Q: The target is a type II toxin-antitoxin system RelE/ParE family toxin from an unclassified Aquirufa, possibly just one domain of it.

Target sequence: MTCYKIHSAPLVYAELNGSVLWYNRQAAQLGGHFLKQISNSIGLISQFPHVTYIRYSPQIRCCIISHFPYMIHYQVDEGKQAIYIIAILHMRRKGSER

Starting nanobody, numbered sequentially: EVQLQASGGGLVQAGGSLRLSCAASRSDLIIFKEGWYRQAPGKQRELVASIRMGNMTDYPDSVKGRFAISRDNAENTVYLQMNSLKPEDTAVYYCNTLLLGGREFWGQGTQVTVSS

Co-folded model of the target and the binder:
């Protein structure tokens, strides 16, 4: 089975960059560790896009990030074998709070 | 697929400056690390600069203080500013992008020649 291709919106990059900066202000190298866990989770969902449950409407899945209180919100397009990353958000953020 | 276009090389006298550019063909990428490497004839390719999200940069001692890497997210381009160039900086320079999730892409390279 080949991995699904990953696509993301520009805001995902900007918001993730902000989280990395915040973690680095808390402790040296913590932002790098956060990015590593994000990378591992993206790798996982690219191989096993349905390993998670649908959390918001029938189409949005969430992958919990190891060791950090974040989730990857994504959609799967079976016809294109693609994953669309919608958001990478802190778990305390509610769906109505952006 | 991602294509990386490296440019900005050329001939320059020692002590001079050049700015290299590396443009990616897609804007929907989540990038773990971008870097510049160089390879002189008969030598192994070596890292000269890297940048990760959060502006975490890294340089070997041979170029630290002379080279600076930066990223322009709006242009989807990474730059290498090279100052105080020395003849030993002569090499083909390659850009590299490592995506979150582990996929890696290389540019074709741009020649930098520093005359004494």
């Amino acid at each position: 089975m080949t991995c699904y291709k990953i696509h993301s919106a520009p805001l995902v990059y900007a918001e993730l960059n902000g989280s990395v900066l915040w973690y680095n202000r808390q402790a040296a190298q913590l932002g790098g560790h956060f990015l590593k866990q994000i990378s591992n989770s993206i790798g996982l969902i690219s191989q096993f896009p349905h390993v998670t449950y649908i959390r918001y409407s029938p189409q949005i899945r969430c992958c919990i990030i190891s060791h950090f209180p974040y989730m990857i919100h994504y959609q799967v397009d079976e016809g294109k074998q693609a994953i669309y990353i919608i958001a990478i958000l802190h778990m305390r953020r509610k769906g109505s709070e952006r | 697929e991602v294509q990386l276009q490296a440019s900005g090389g050329g001939l320059v006298q020692a002590g001079g400056s050049l700015r290299l550019s590396c443009a990616a063909s897609r804007s929907d990428l989540i990038i773990f690390k971008e870097g510049w490497y160089r390879q002189a004839p008969g030598k192994q390719r070596e890292l000269v600069a890297s940048i990760r999200m959060g502006n975490m940069t890294d340089y070997p001692d041979s170029v630290k203080g002379r080279f600076a890497i930066s990223r322009d997210n709006a242009e989807n381009t990474v730059y290498l500013q090279m100052n105080s160039l020395k003849p030993e900086d002569t090499a083909v320079y390659y850009c590299n992008t490592l995506l979150l999730g582990g996929r890696e892409f290389w540019g074709q390279g741009t020649q930098v020649t520093v005359s004494s």

A: All structures and binding outcomes here are computed by a model rather than measured.

Q: D28E and L29R change the binder's CDR1, where Asp28 and Leu29 have no known partners because the starting design cannot be placed reliably. Is it correct that this mutant is predicted to outperform that design, the incumbent?

A: Incorrect; it is predicted to underperform. Lengthening the acid and swapping a hydrophobe for a positive charge leaves the placement uncertain, so contacts offer no explanation.

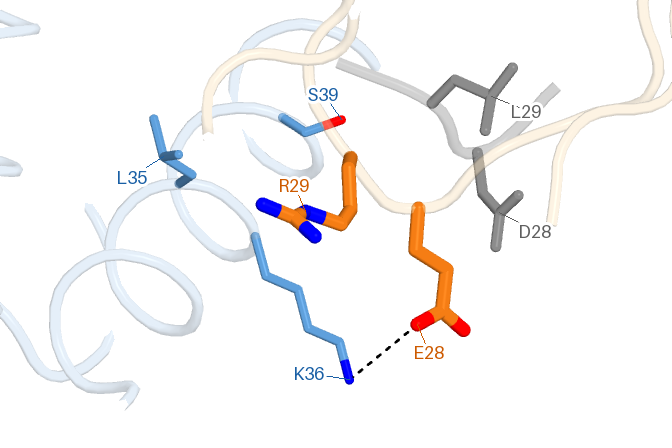
D28E and L29R near target Leu35, Lys36 and Ser39, with the old binder overlaid on the new pose, old side chains gray, new ones orange and target residues blue. In every panel, a dashed line is a polar contact in that particular model; the description keeps to bonds found in a majority of the models.

Q: D28N removes the charge of that same unplaced Asp28 but keeps its shape. True or false: predicted binding changes very little.

A: False; it deteriorates, again without a dependable pose. The carboxylate may matter, though no partner can be named.

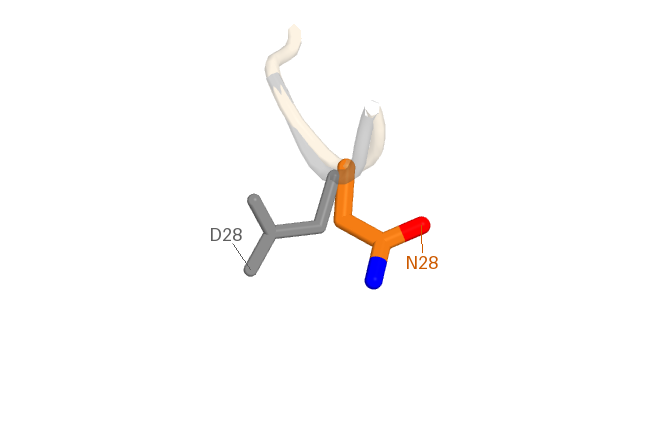
D28N, with the old binder overlaid on the new pose and no target residue close enough to draw.

Q: L99W and G101S enlarge two binder CDR3 residues whose contacts are also unknown. Is that a predicted gain, loss or neutral?

A: A loss, and the complex remains unresolved. Tryptophan adds bulk and serine restricts the backbone more than glycine does, but neither can be singled out.

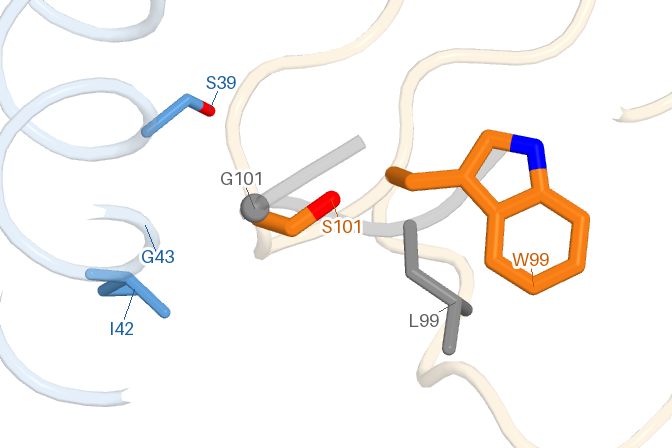
L99W and G101S near target Ser39, Ile42 and Gly43.

Q: I30L in CDR1 comes with L100Y in CDR3, and neither original residue has an established partner. Would you expect them to loosen the binder's hold?

A: Yes, the modelled hold loosens. No credible pose emerges to separate the subtle change in branching from the added aromatic ring.

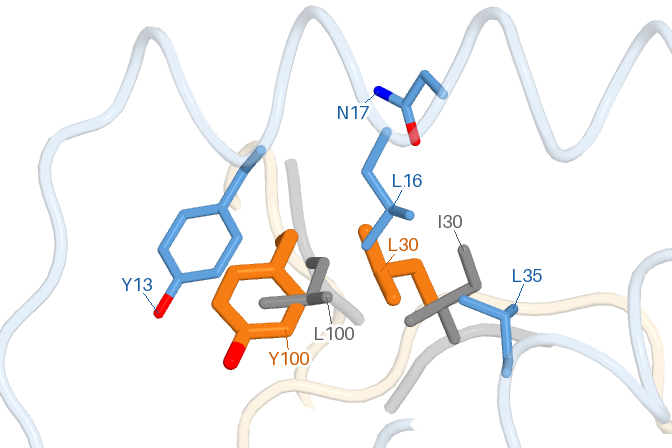
I30L and L100Y near target Tyr13, Leu16, Asn17 and Leu35, with the old binder overlaid on the new pose.

Q: I31V and L100S shrink two binder hydrophobes, both still unplaced. Which is predicted to bind more tightly, mutant or incumbent?

A: The incumbent. The mutant offers less nonpolar surface to bury, but its position is too uncertain to confirm that as the cause.

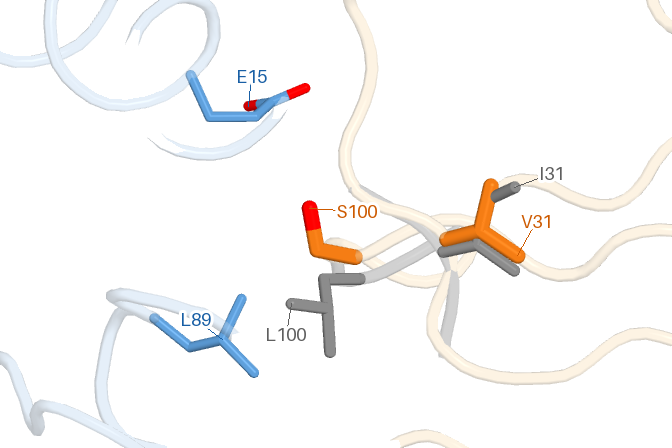
I31V and L100S near target Glu15 and Leu89, with the old binder overlaid on the new pose.

Q: D28L makes the binder's Asp28, with its partners unknown, hydrophobic. Is this mutant predicted to bind less well?

A: Yes, less well, and it finds no settled pose. Both lone replacements of Asp28 lose, hinting that aspartate suits this position.

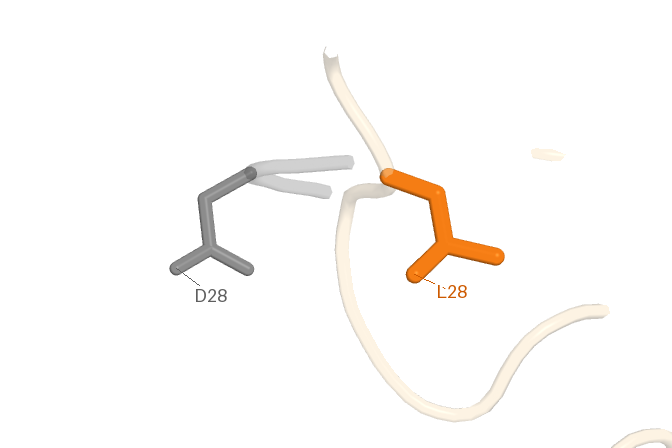
D28L, with the old binder overlaid on the new pose and no target residue within drawing range.

Q: I31Q makes the binder's Ile31 polar, while L100I shifts the branch of Leu100; neither has defined contacts. Is it correct that the pair improves predicted binding?

A: Incorrect; it falls short, with no trustworthy geometry to show why. Every mutant replacing Leu100 so far has lost, but always with a second edit aboard.

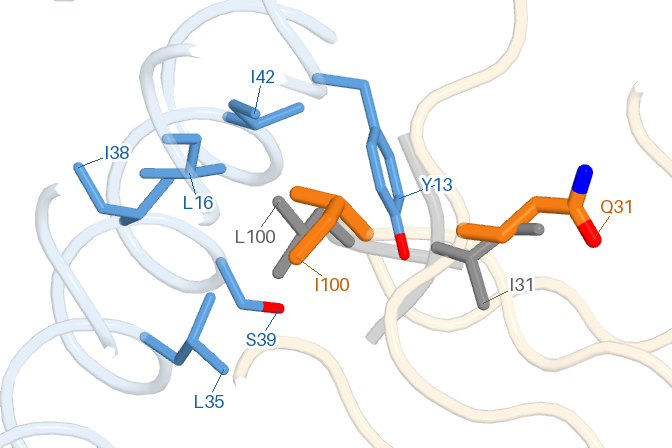
I31Q and L100I near target Tyr13, Leu16, Leu35, Ile38, Ser39 and Ile42.

Q: M53H replaces the binder's unplaced Met53 in CDR2. True or false: the computed binding barely moves.

A: False; it worsens, and docking stays ambiguous. A polar ring may be a poor substitute for a flexible, nonpolar chain.

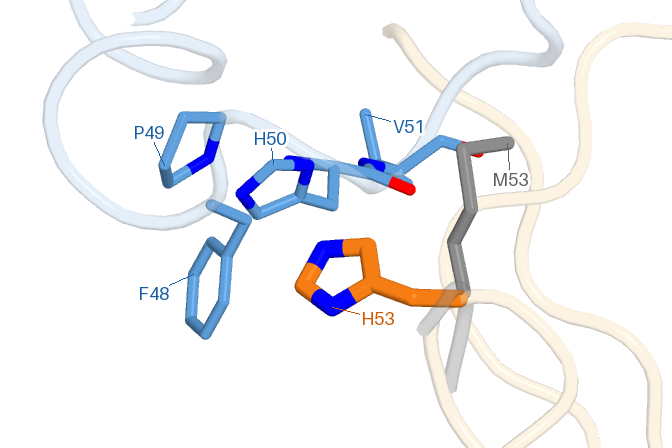
M53H near target Phe48, Pro49, His50 and Val51, with the old binder overlaid on the new pose.

Q: I30L, G54N and L99G alter all three binder loops, at positions without assigned contacts. Gain, loss or neutral in the prediction?

A: A loss. Removing one glycine and adding another could reshape the loops, but the pose is too doubtful to tell.

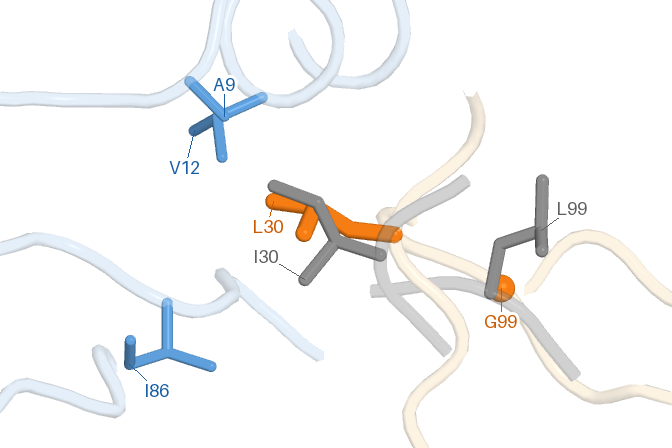
I30L and L99G near target Ala9, Val12 and Ile86, with the old binder overlaid on the new pose.

Q: R52K keeps the positive charge of the binder's Arg52 in CDR2, whose partners are likewise unknown. Would you expect a looser hold?

A: No, the predicted hold tightens, and this mutant becomes the incumbent. The binder now has a defined pose, with its Met53 against helical target residues. Lys52 makes no consistent target contact, so the benefit may be indirect, perhaps through giving its neighbours room.

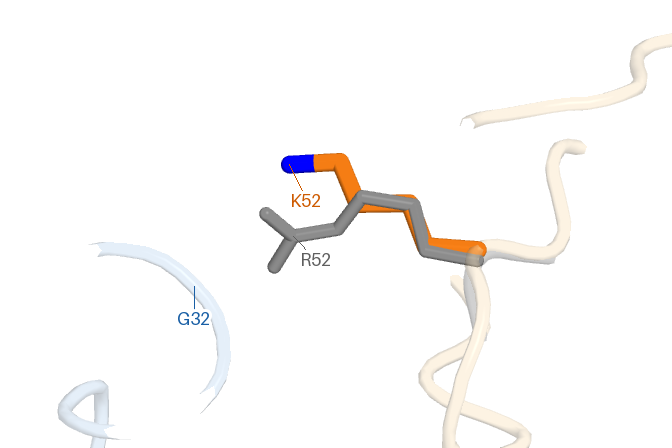
R52K near target Gly32.

Q: F32V and M53F come together. The binder's Phe32 in CDR1 rests on target Leu35, and its Met53 nestles among target Tyr13, Leu16, Asn17, Val20 and Leu35. Which should bind more tightly, mutant or incumbent?

A: The incumbent, by a wide predicted margin. The mutant loses its reliable pose. A rigid phenyl ring may not fit where methionine can bend, although the smaller Val32 could share the blame.

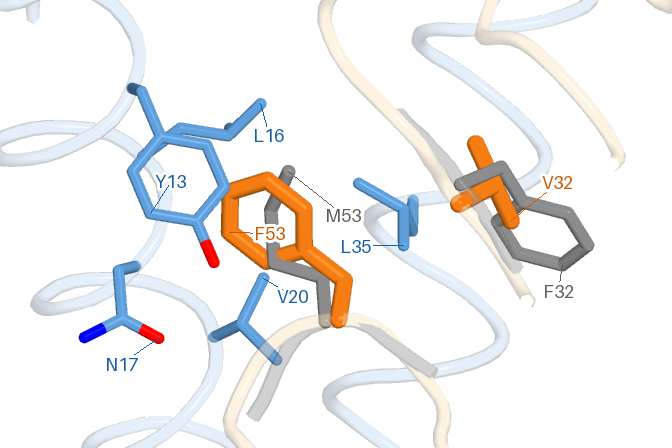
F32V and M53F near target Tyr13, Leu16, Asn17, Val20 and Leu35.

Q: I30L now comes alone. The binder's Ile30 lies against target Ser8, Val12 and Ile85. Is the mutant predicted to bind less well?

A: No, better, and I30L is carried forward. Leu30 keeps Ser8 and Val12 and trades Ile85 for Tyr13, while a backbone hydrogen bond from binder Asp28 to target Ser8 drops out. Branching farther from the backbone probably fits the helix surface better. The earlier losses involving I30L included other edits and lacked Lys52.

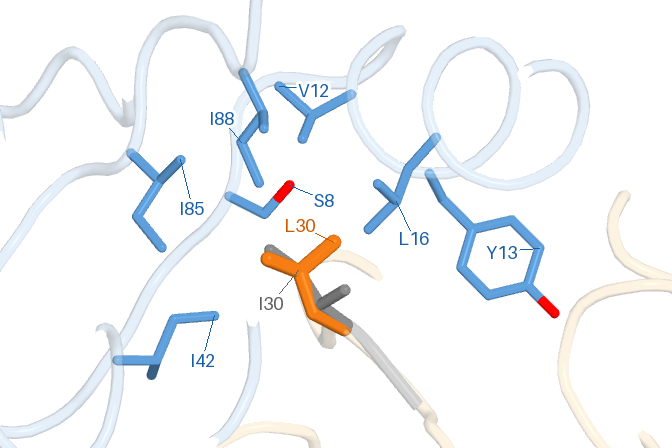
I30L among target Ser8, Val12, Tyr13, Leu16, Ile42, Ile85 and Ile88.

Q: F32V alone shrinks the binder ring that leans on target Leu35. Is it correct that it beats the incumbent in the model?

A: Incorrect; it is predicted to trail. Val32 only grazes Leu35, although binder Leu100 picks up target Ile38. In this setting, valine apparently offers too little in exchange for the ring. The milder loss also suggests that M53F contributed to the earlier collapse.

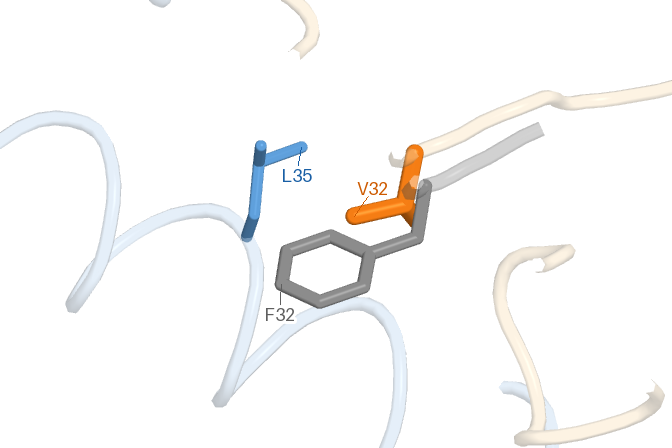
F32V beside target Leu35.

Q: Take L30E with M53H. Binder Leu30 touches target Ser8, Val12 and Tyr13, while Met53 touches Tyr13, Leu16, Asn17, Val20 and Leu35. True or false: predicted binding changes very little.

A: False; it deteriorates sharply, and the pose becomes unreliable. Both edits put polar groups against a largely nonpolar surface, where shedding water is probably costly. Their shares cannot be separated.

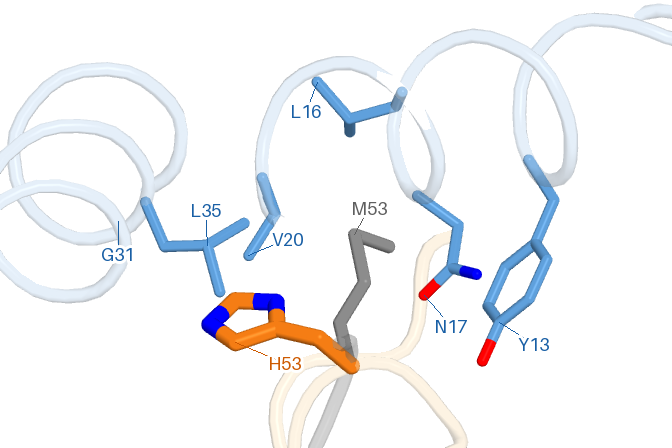
M53H near target Tyr13, Leu16, Asn17, Val20, Gly31 and Leu35, with the mutant overlaid on the earlier design's pose.

Q: N55D and M56R add opposite charges to CDR2, where binder Asn55 brushes target Asn17 and Met56 brushes target Asn24. Predicted gain, loss or neutral?

A: A gain, and both edits join the incumbent. Asp55 lightly touches Asn17 and Leu21, Arg56 has no lasting target contact, and binder Arg26 now lies against target Lys5. Charges probably suit this exposed rim, but the contacts do not clearly explain the gain or credit either edit.

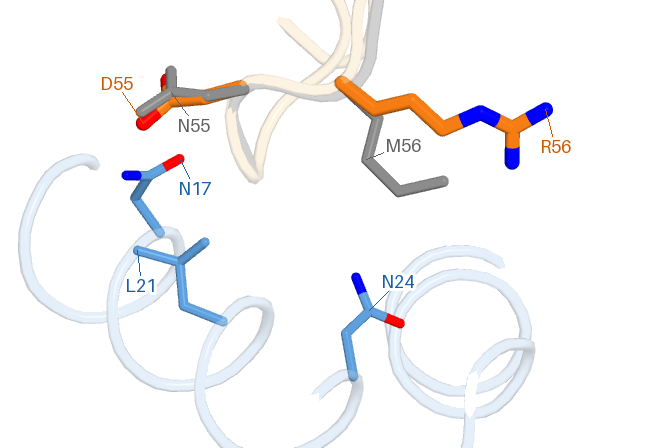
N55D and M56R near target Asn17, Leu21 and Asn24.

Q: E34T changes the binder's Glu34 in CDR1, which has no persistent contact with the target. Would you expect the hold to loosen?

A: Yes, the computed hold loosens greatly, and the binder can no longer be placed with confidence. Target contacts do not account for this; the position may influence how the binder's own loops sit.

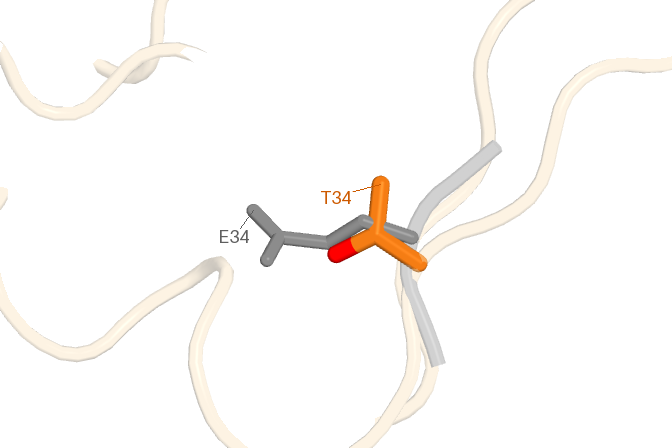
E34T, with no target residue near enough to draw.

Q: F32E, K33R and E34T change three consecutive binder residues. Phe32 contacts target Leu35, while Lys33 and Glu34 have no regular target partner. Which is predicted to bind more tightly, mutant or incumbent?

A: The mutant, so all three edits are kept. Glu32 just reaches target Leu35 and Ser39, Arg33 and Thr34 make no stable target contact, and binder Glu1 leaves target Lys5. The contacts do not explain the improvement. Since E34T alone was so damaging, the edits probably interact, perhaps with Glu32 replacing the negative charge lost at position 34. Evidently the ring at 32 is dispensable in this company.

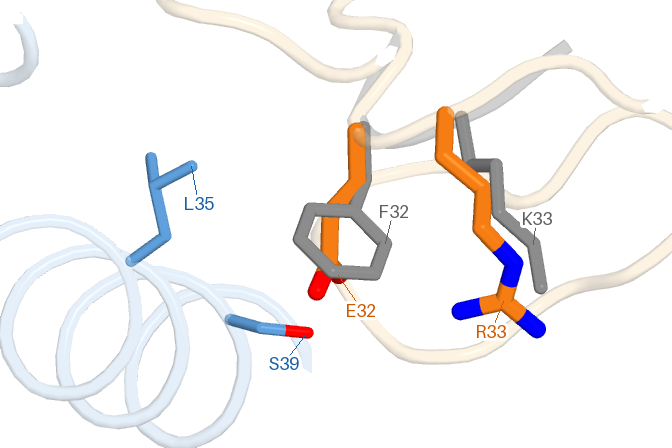
F32E and K33R near target Leu35 and Ser39.

Q: Which design comes out best overall?

A: That triple mutant, which differs from the start by I30L, F32E, K33R, E34T, R52K, N55D and M56R. Its predicted binding is far better than the starting design's, and its modelled interface is confident.

Final sequence: EVQLQASGGGLVQAGGSLRLSCAASRSDLLIERTGWYRQAPGKQRELVASIKMGDRTDYPDSVKGRFAISRDNAENTVYLQMNSLKPEDTAVYYCNTLLLGGREFWGQGTQVTVSS

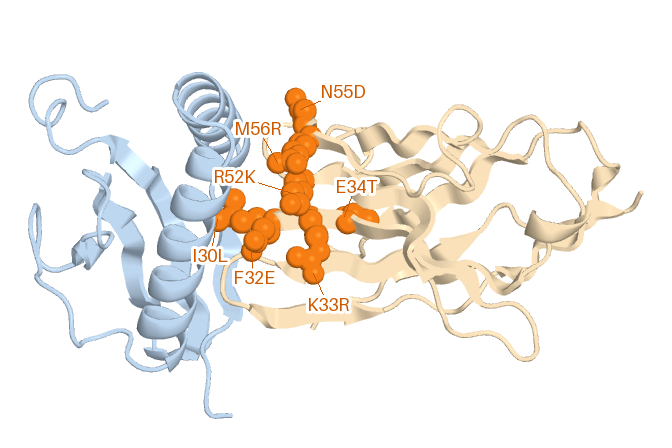
The whole final complex, with the target pale blue, the binder pale orange and side chains that differ from the start as orange spheres.

Q: What does this target want from a binder?

A: The predictions favor flexible or leucine-like hydrophobes on its helices. Binder Met53 fits among target Tyr13, Leu16, Asn17, Val20 and Leu35. Binder Leu30 covers target Ser8, Val12 and Tyr13, and binder Leu100 covers target Leu35, Ser39 and Ile42.

Hydrogen bonds surround that core. Along the target's strand, binder Arg26 lies on Lys5 and bonds to the Ile6 backbone. Binder Asp28 bonds to His7 and, in the final design, pairs backbone to backbone with Ser8. The backbones of binder Gly54 and Gly101 bond to target Asn17 and Ser39 respectively, and the binder's framework Arg71 bonds to target Tyr13.

Away from the core, the predictions favor lysine over arginine at binder position 52 and accept charges at 55 and 56. They argue against replacing Asp28, placing rings at 53 or putting a charge at 30, though that evidence comes from uncertain poses and often from paired edits. Positions 32 to 34 are best treated as a unit: F32V and E34T each lose alone, while Glu32, Arg33 and Thr34 together improve predicted binding.